Engineer: Which surface does this nanobody cover on our target, a bacterial stress-response A/B barrel domain-containing protein?

The target sequence: MIRDRHRHHHRRRLHRPVTENNIMIRHIVLFRVIEGTPTERVQEAIDRLEALVDVIPGLHSLKAGIDIGIEGNFNFGLVAELEDRAALEVFSQDPSHMEVAMFILEFRKTTDIAILDLEM

The starting nanobody: QLQLVESGGGLVQAGGSLRLSCTASGSAYLMGWFRQGPGKEREFVAVISWNGGTTYYVDSVKGRFTISRDNAKNTLYLQMNSLKSEDTAVYYCAADGASRPGLLDYWGKGTRVTVSS

This is the structural model for those sequences.
Amino acid sequence: MIRDRHRHHHRRRLHRPVTENNIMIRHIVLFRVIEGTPTERVQEAIDRLEALVDVIPGLHSLKAGIDIGIEGNFNFGLVAELEDRAALEVFSQDPSHMEVAMFILEFRKTTDIAILDLEM
Amino acid sequence: QLQLVESGGGLVQAGGSLRLSCTASGSAYLMGWFRQGPGKEREFVAVISWNGGTTYYVDSVKGRFTISRDNAKNTLYLQMNSLKSEDTAVYYCAADGASRPGLLDYWGKGTRVTVSS
Repeated sequence: MIRDRHRHHHRRRLHRPVTENNIMIRHIVLFRVIEGTPTERVQEAIDRLEALVDVIPGLHSLKAGIDIGIEGNFNFGLVAELEDRAALEVFSQDPSHMEVAMFILEFRKTTDIAILDLEM
Repeated sequence: QLQLVESGGGLVQAGGSLRLSCTASGSAYLMGWFRQGPGKEREFVAVISWNGGTTYYVDSVKGRFTISRDNAKNTLYLQMNSLKSEDTAVYYCAADGASRPGLLDYWGKGTRVTVSS
């Protein structure tokens, strides 16, 4: 959905950051897993991903989950909300995040990852 | 973009050792090694963080392989000891750009390792 850059909604602006430089980022990542990966390994990754909210500055929320199992879909993914572009950069380089990313490398397919970063 | 060049592959007897190198054209946050054996999918071998403080290995190589890096030279290493025939593969260096950690979206062309009995 393309955002209309010319629209002004005063009441909706009262519920969002007032500065144009602090536009929140929605970060979406989708993964495929290597066949035979135990569900408990994927769930461990999910739990560790969601726990990052407690330790990474500017990470407002992170929700992750396993796909319902429709053929052709990715196998698990996350939606994170970050304060702004700077917070996304901090998140991307954070050591705790990198430890989880390294754990996921053990069981994710190497080339089947999708990322979408949206301005909110 | 980031260029990665592997070297150090070759023919070695089982029980032997090899050291692989990968030179990057610039800085990377994560760097790692993957391998692809004949007729198999590319599989994870080892990964190392920028500061070298965190390493992660696939179970089959733990205690035998050591990943390390020299950031002054933008070079990644894999010390492979106690080599087995199942380690025969093309070994690929992979790295992320600093803005996309964990993606490992830059890849070298690989270096071949053959372990003979």

Analyst: It covers a helical face where methionines and leucine lie among glutamates, plus the following loop and two strand isoleucines. All structures and outcomes here are computed, not measured, and real binding may differ. Numbering is sequential along each chain, with no antibody scheme.

Engineer: Binder Pro101 touches target Ser92 and Gln93, while Leu103 meets target Ile113 and Ile115 and makes a backbone hydrogen bond to Arg108. What do P101Q and L103Q do?

Analyst: Predicted affinity holds steady, so the start remains our baseline, the best design so far. Both glutamines touch target Ile115 and the Ser92 contact survives, perhaps offsetting the losses.

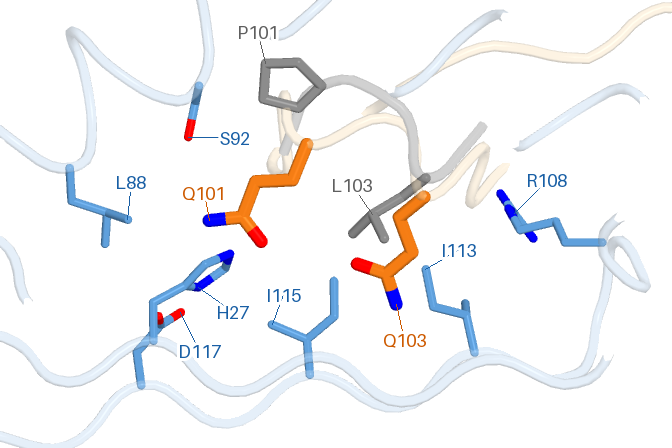
P101Q and L103Q appear near target Ser92 and Ile115, with old side chains gray, new ones orange and target residues blue. Here and below, any dashes link polar atoms that lie close in one sampled model; only those that persist from model to model count as bonds in the text.

Engineer: What about L103V alone, replacing that leucine against the two target isoleucines?

Analyst: This is a better predicted binder and becomes the baseline. Valine keeps only target Ile115, so the contacts don't explain the gain, though a compact hydrophobic residue may sit more easily here.

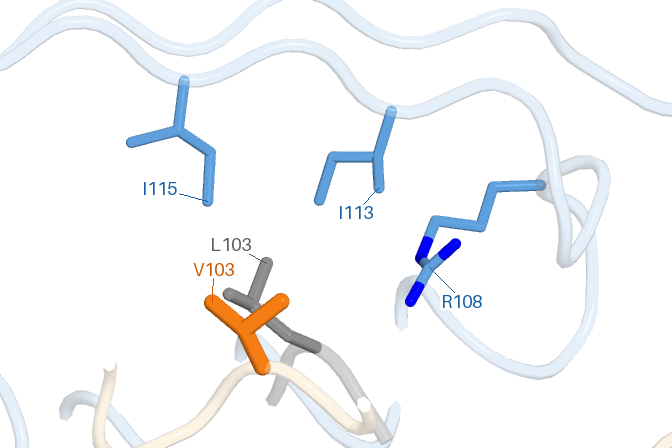
L103V is shown with target Arg108, Ile113 and Ile115.

Engineer: Binder Tyr29 now hydrogen-bonds to target Gln93, and Leu30 rests on target Met98 and Met102. How do Y29W and L30H fare?

Analyst: Predicted affinity falls sharply. Tryptophan touches Gln93 without the bond, and histidine keeps only Met98. Either the added bulk or a polar ring beside the methionines could be responsible.

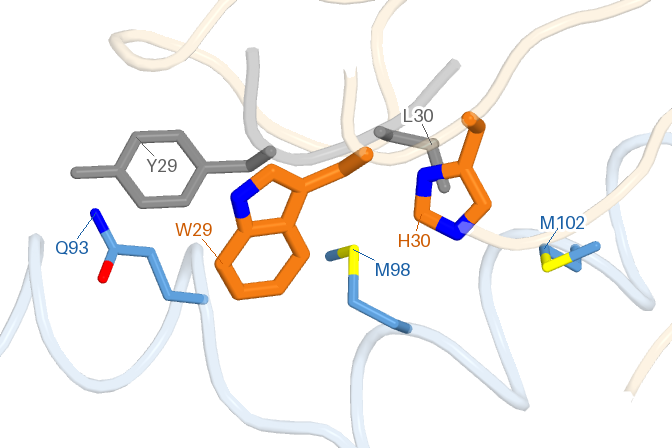
Y29W and L30H are shown with target Gln93, Met98 and Met102.

Engineer: And T54Y, where the binder's threonine lies against target Glu99 and Met102?

Analyst: The modelled interface deteriorates. Tyrosine touches target Pro95 instead, suggesting that the ring is too large for threonine's place on the helix.

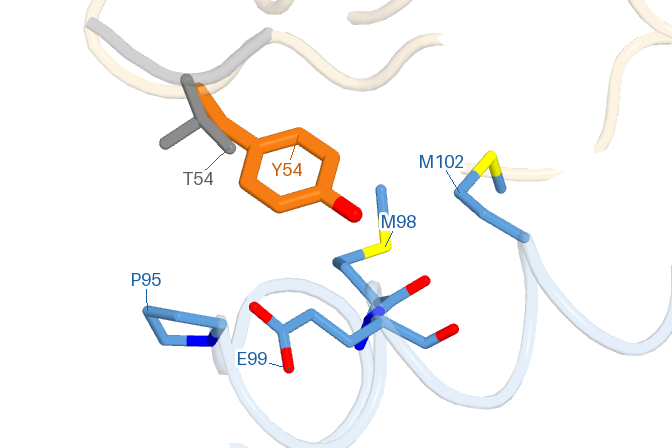
T54Y appears near target Pro95, Glu99 and Met102, with the old binder laid onto the new pose.

Engineer: L30V shortens the binder leucine lying across both target methionines. Does that matter?

Analyst: Predicted affinity is about the same, and the baseline stays. Valine holds only target Met102, so a smaller hydrophobic contact seems tolerable.

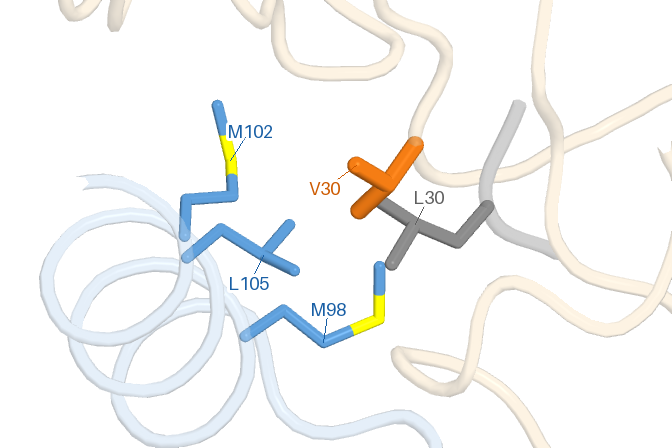
L30V is drawn beside target Met98, Met102 and Leu105.

Engineer: Binder Arg100 only grazes target Ile115. What happens with R100N?

Analyst: It is expected to be a weaker binder. Asparagine just brushes target Asp117. Arginine's positive charge may suit that acidic neighbor, although no salt bridge appears.

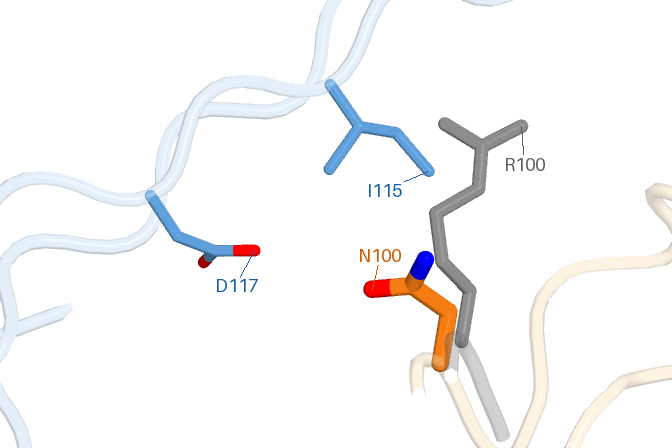
R100N is shown with target Ile115 and Asp117.

Engineer: What of Y29R, replacing the tyrosine bonded to target Gln93?

Analyst: The modelled interface is comparable, and tyrosine stays. Arginine reproduces both the hydrogen bond and the packing with Gln93, which probably explains the tie.

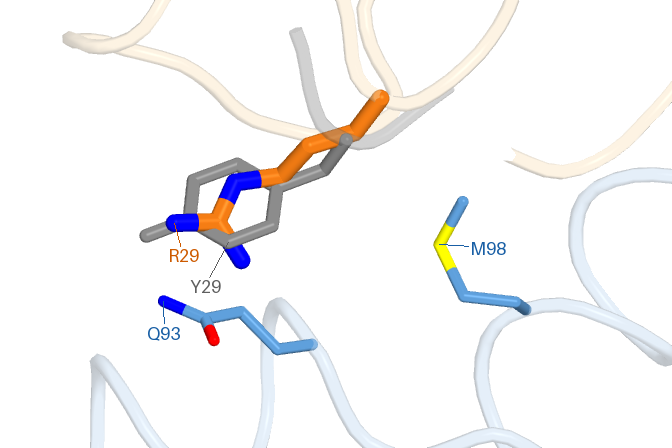
Y29R appears beside target Gln93 and Met98.

Engineer: Suppose R100F puts a ring where arginine skims target Ile115?

Analyst: That is a poorer predicted binder, even though phenylalanine settles against target His27 and Ile115. Extra packing apparently cannot replace what arginine offers, possibly its charge.

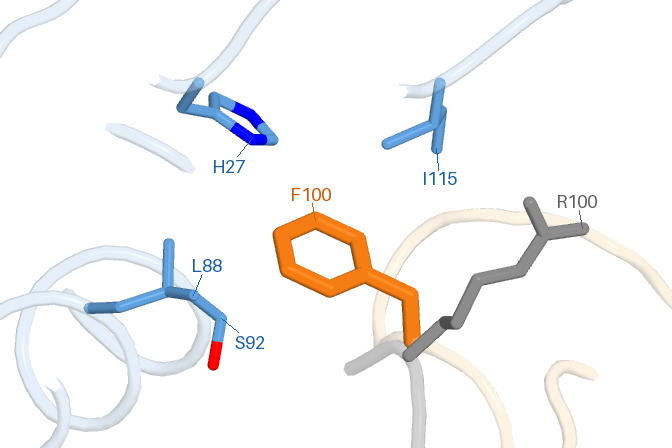
R100F is drawn with target His27 and Ile115.

Engineer: Binder Arg100 and Val103 both border target Ile115, the valine more closely. What about R100T with V103Q?

Analyst: Predicted affinity drops steeply. The nanobody cannot be placed reliably, so there are no contacts to interpret. Losing a charge and a hydrophobic contact together may be too much.

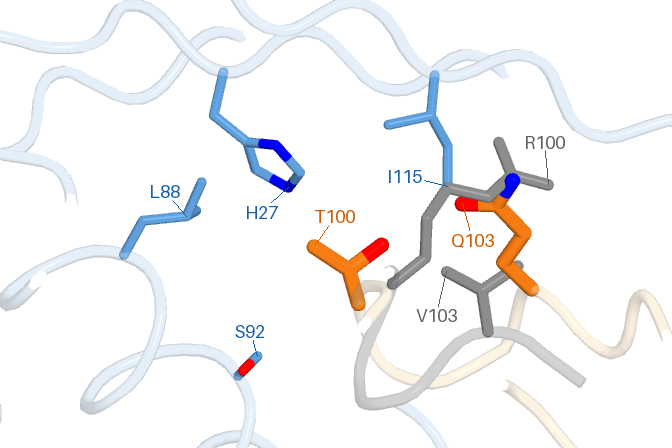
R100T and V103Q are shown with target His27, Ser92 and Ile115.

Engineer: Y29P and L30M replace the binder's partners for target Gln93 and the two methionines. How does that design compare?

Analyst: Predicted affinity hardly moves, so neither swap is kept. Proline loses the hydrogen bond and skims target Met98, but the new methionine covers Met98 and Met102, and binder Val103 gains target Ile113. The bond looks dispensable in this setting.

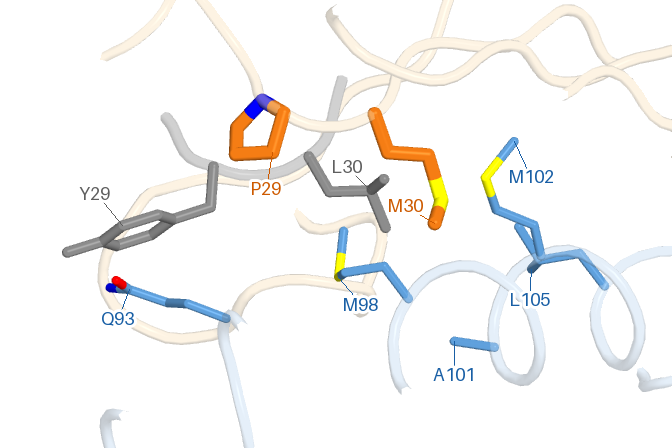
Y29P and L30M appear with target Gln93, Met98 and Met102.

Engineer: Y29F removes the hydroxyl from target Gln93's partner, and L104F enlarges a binder leucine resting on target Leu105. What follows?

Analyst: The modelled interface improves greatly, and both swaps enter the baseline. Binder Phe29 lies against target Gln93 and Met98, Phe104 only grazes target Leu105, and binder Trp107 gains target Thr111. Binder Leu30, Thr54 and Tyr56 each lose some helix contact. The rings may seat the nanobody more favorably, but neither can be credited alone.

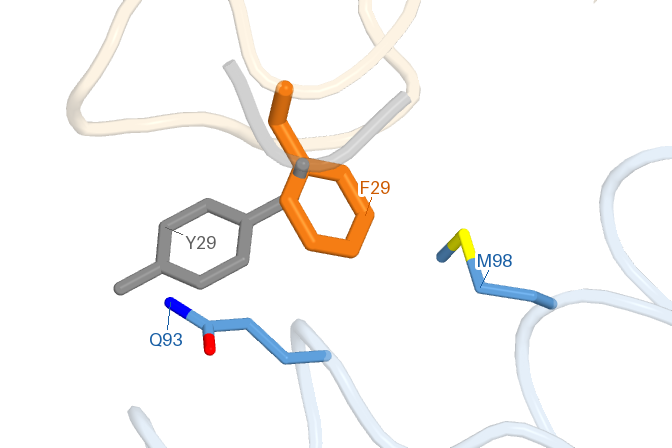
Y29F is shown with target Gln93 and Met98.

Engineer: Binder Phe29 has those two contacts, while Leu30 now just brushes the target methionines. What do F29L and L30K give?

Analyst: A poorer predicted binder. The new leucine finds no stable partner, and lysine touches target Met98. Contacts form elsewhere, but probably cannot make up for removing a ring and putting charge beside a hydrophobic patch.

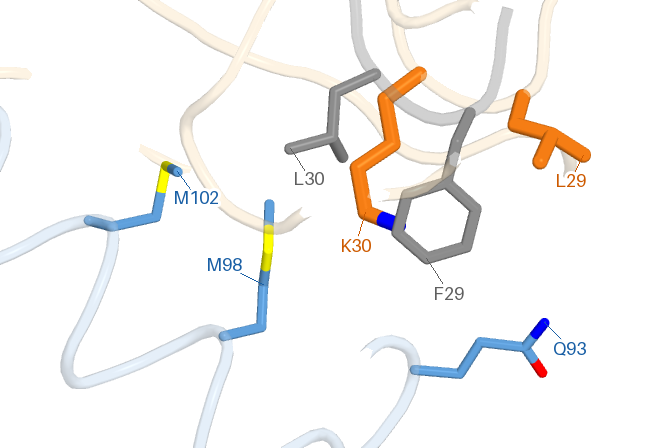
F29L and L30K are drawn near target Gln93, Met98 and Met102.

Engineer: How about F29W with Y56F? The binder's phenylalanine touches target Gln93 and Met98, and its tyrosine touches Met102.

Analyst: Predicted affinity falls. Tryptophan keeps only Gln93, while binder Phe56 spreads across target Met98, Glu99 and Met102. The cost could lie in the larger ring or the missing hydroxyl.

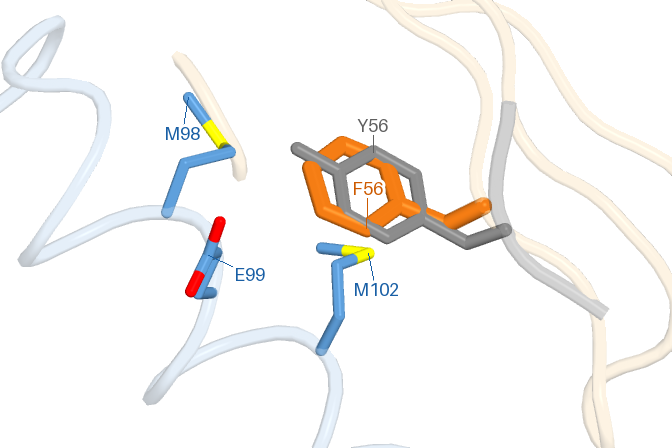
Y56F appears with target Met98, Glu99 and Met102.

Engineer: And from those same contacts, F29W with Y56D?

Analyst: This is expected to be a much weaker binder. The pose shifts, and although tryptophan retains both partners, aspartate lands close to target Glu106. Repulsion between the two negative charges likely contributes.

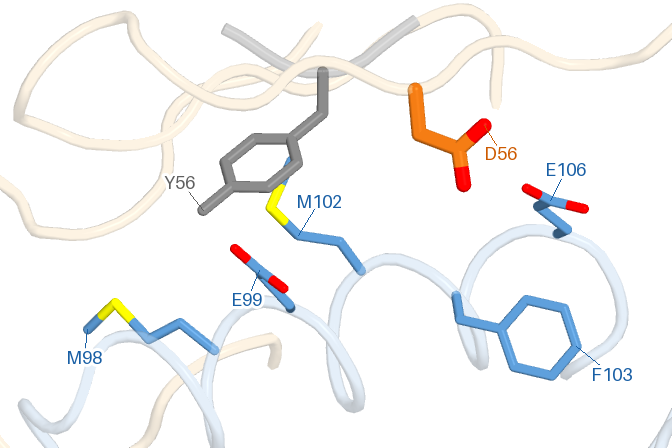
Y56D is shown with target Glu99, Met102 and Glu106.

Engineer: Binder Arg100 skims target Ile115, and Pro101 sits on target Ser92 and Gln93. What comes of R100Y with P101Q?

Analyst: The modelled interface deteriorates. In a shifted pose, tyrosine meets Ser92, while glutamine hydrogen-bonds to target His27 and touches His97 and Ile115. The result fits the earlier losses without arginine, though removing proline may also loosen the loop.

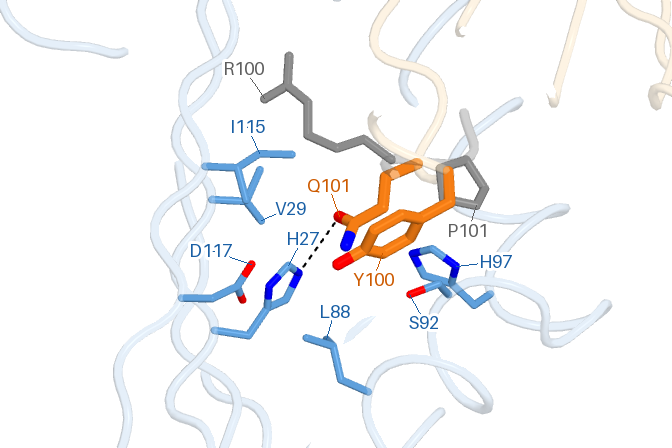
R100Y and P101Q appear among target His27, Ser92, His97 and Ile115.

Engineer: V47F and V103F enlarge binder valines that touch target Met102 and, in this baseline, Ile113. What is the effect?

Analyst: It is a far poorer predicted binder. Binder Phe47 keeps Met102 and Phe103 spans target Ile113, Ala114 and Ile115, but binder Trp107 loses target Thr111. One or both rings may wedge the surfaces apart.

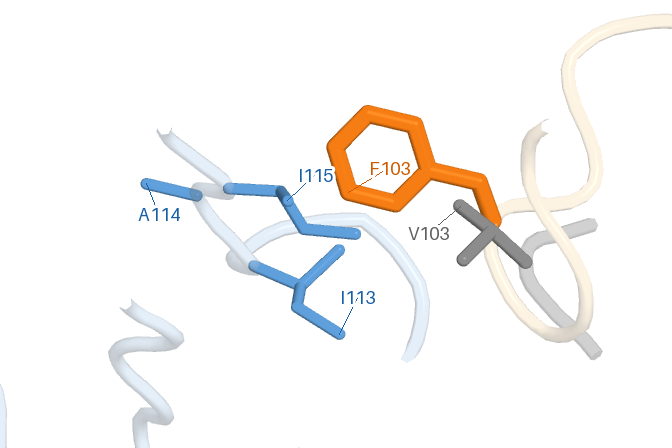
V103F is drawn with target Ile113, Ala114 and Ile115.

Engineer: Binder Tyr56 rests on target Met102, and Phe104 lightly touches target Leu105. What about Y56I with the reversion F104L?

Analyst: Predicted affinity declines. Isoleucine meets target Met102 and Glu106, and leucine regains Leu105, but binder Phe34 loses Leu105 and binder Trp107 loses target Thr111. Either original ring may help position its neighbors.

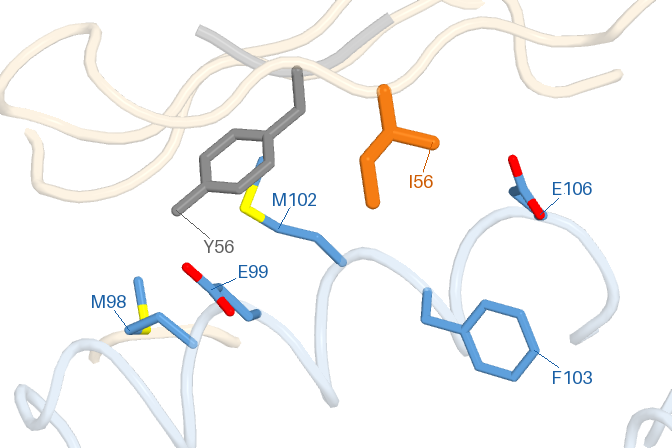
Y56I is shown beside target Met102 and Glu106.

Engineer: Binder Leu30 grazes the target methionines, and Ser49 has no steady target partner. How do L30F and S49N fare?

Analyst: This is expected to be a stronger binder, and both swaps carry forward. Phenylalanine covers target Met98 and Met102, and binder Tyr56 gains a hydrogen bond to target Glu99. Aromatic rings suit methionine, a plausible reason, though the asparagine, also without a partner, could help indirectly.

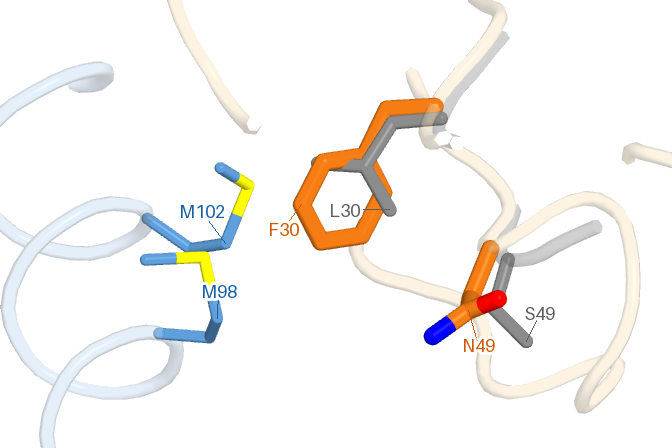
L30F and S49N appear with target Met98 and Met102.

Engineer: With binder Tyr56 bonded to target Glu99 and Arg100 brushing target Ile115, what do Y56F and R100S do?

Analyst: Predicted affinity falls a long way. The pose shifts, with phenylalanine against target Met98, Glu99 and Met102, and serine skimming His27, His97 and Ile115. The hydrogen bond and the positive charge are both gone, and either loss may matter.

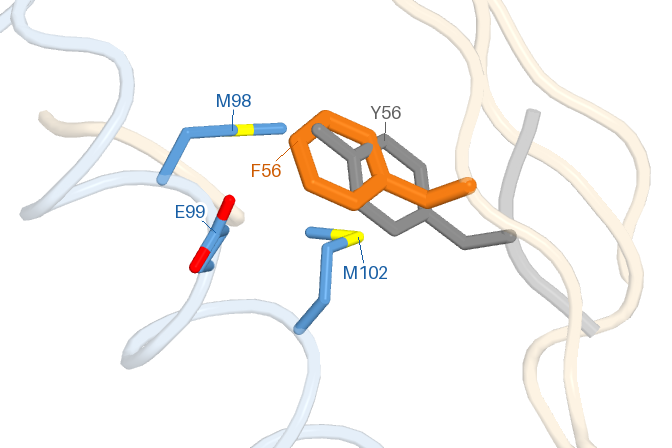
Y56F is drawn beside target Met98, Glu99 and Met102.

Engineer: Which design ranks highest overall?

Analyst: The one carrying Y29F, L30F, S49N, L103V and L104F. It is a far better predicted binder than the start, with a confidently modelled interface.

Its sequence: QLQLVESGGGLVQAGGSLRLSCTASGSAFFMGWFRQGPGKEREFVAVINWNGGTTYYVDSVKGRFTISRDNAKNTLYLQMNSLKSEDTAVYYCAADGASRPGVFDYWGKGTRVTVSS

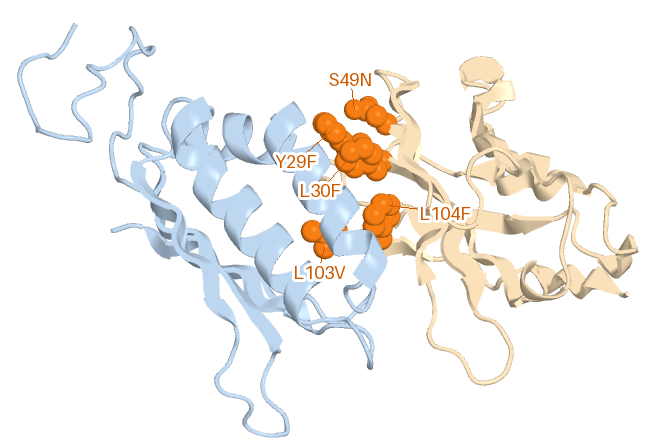
The whole complex shows the target in pale blue and the binder in pale orange, with side chains changed from the start as orange spheres.

Engineer: So what does this target want from a binder?

Analyst: The predictions favor aromatic rings along the helical face: binder Phe29 on target Gln93, Phe30 across the methionines, and Phe34, Phe44 and Phe104 around target Leu105. Binder Tyr56 supplies both a ring for target Met102 and a hydrogen bond to Glu99, while binder Pro101 rests on target Ser92.

At the target's loop, binder Trp107 covers Thr110 and Thr111, binder Glu41 forms a salt bridge with Lys109, and binder Gly102 makes a backbone hydrogen bond to Arg108, though no swap tests those three positions.

The predictions also favor keeping binder Arg100 and the compact Val47, Thr54 and Val103. They disfavor large rings at those compact sites and, judging from paired swaps, tryptophan at binder position 29, histidine or lysine at 30, and negative charge at 56. Added contacts alone are a poor guide to predicted affinity on this surface.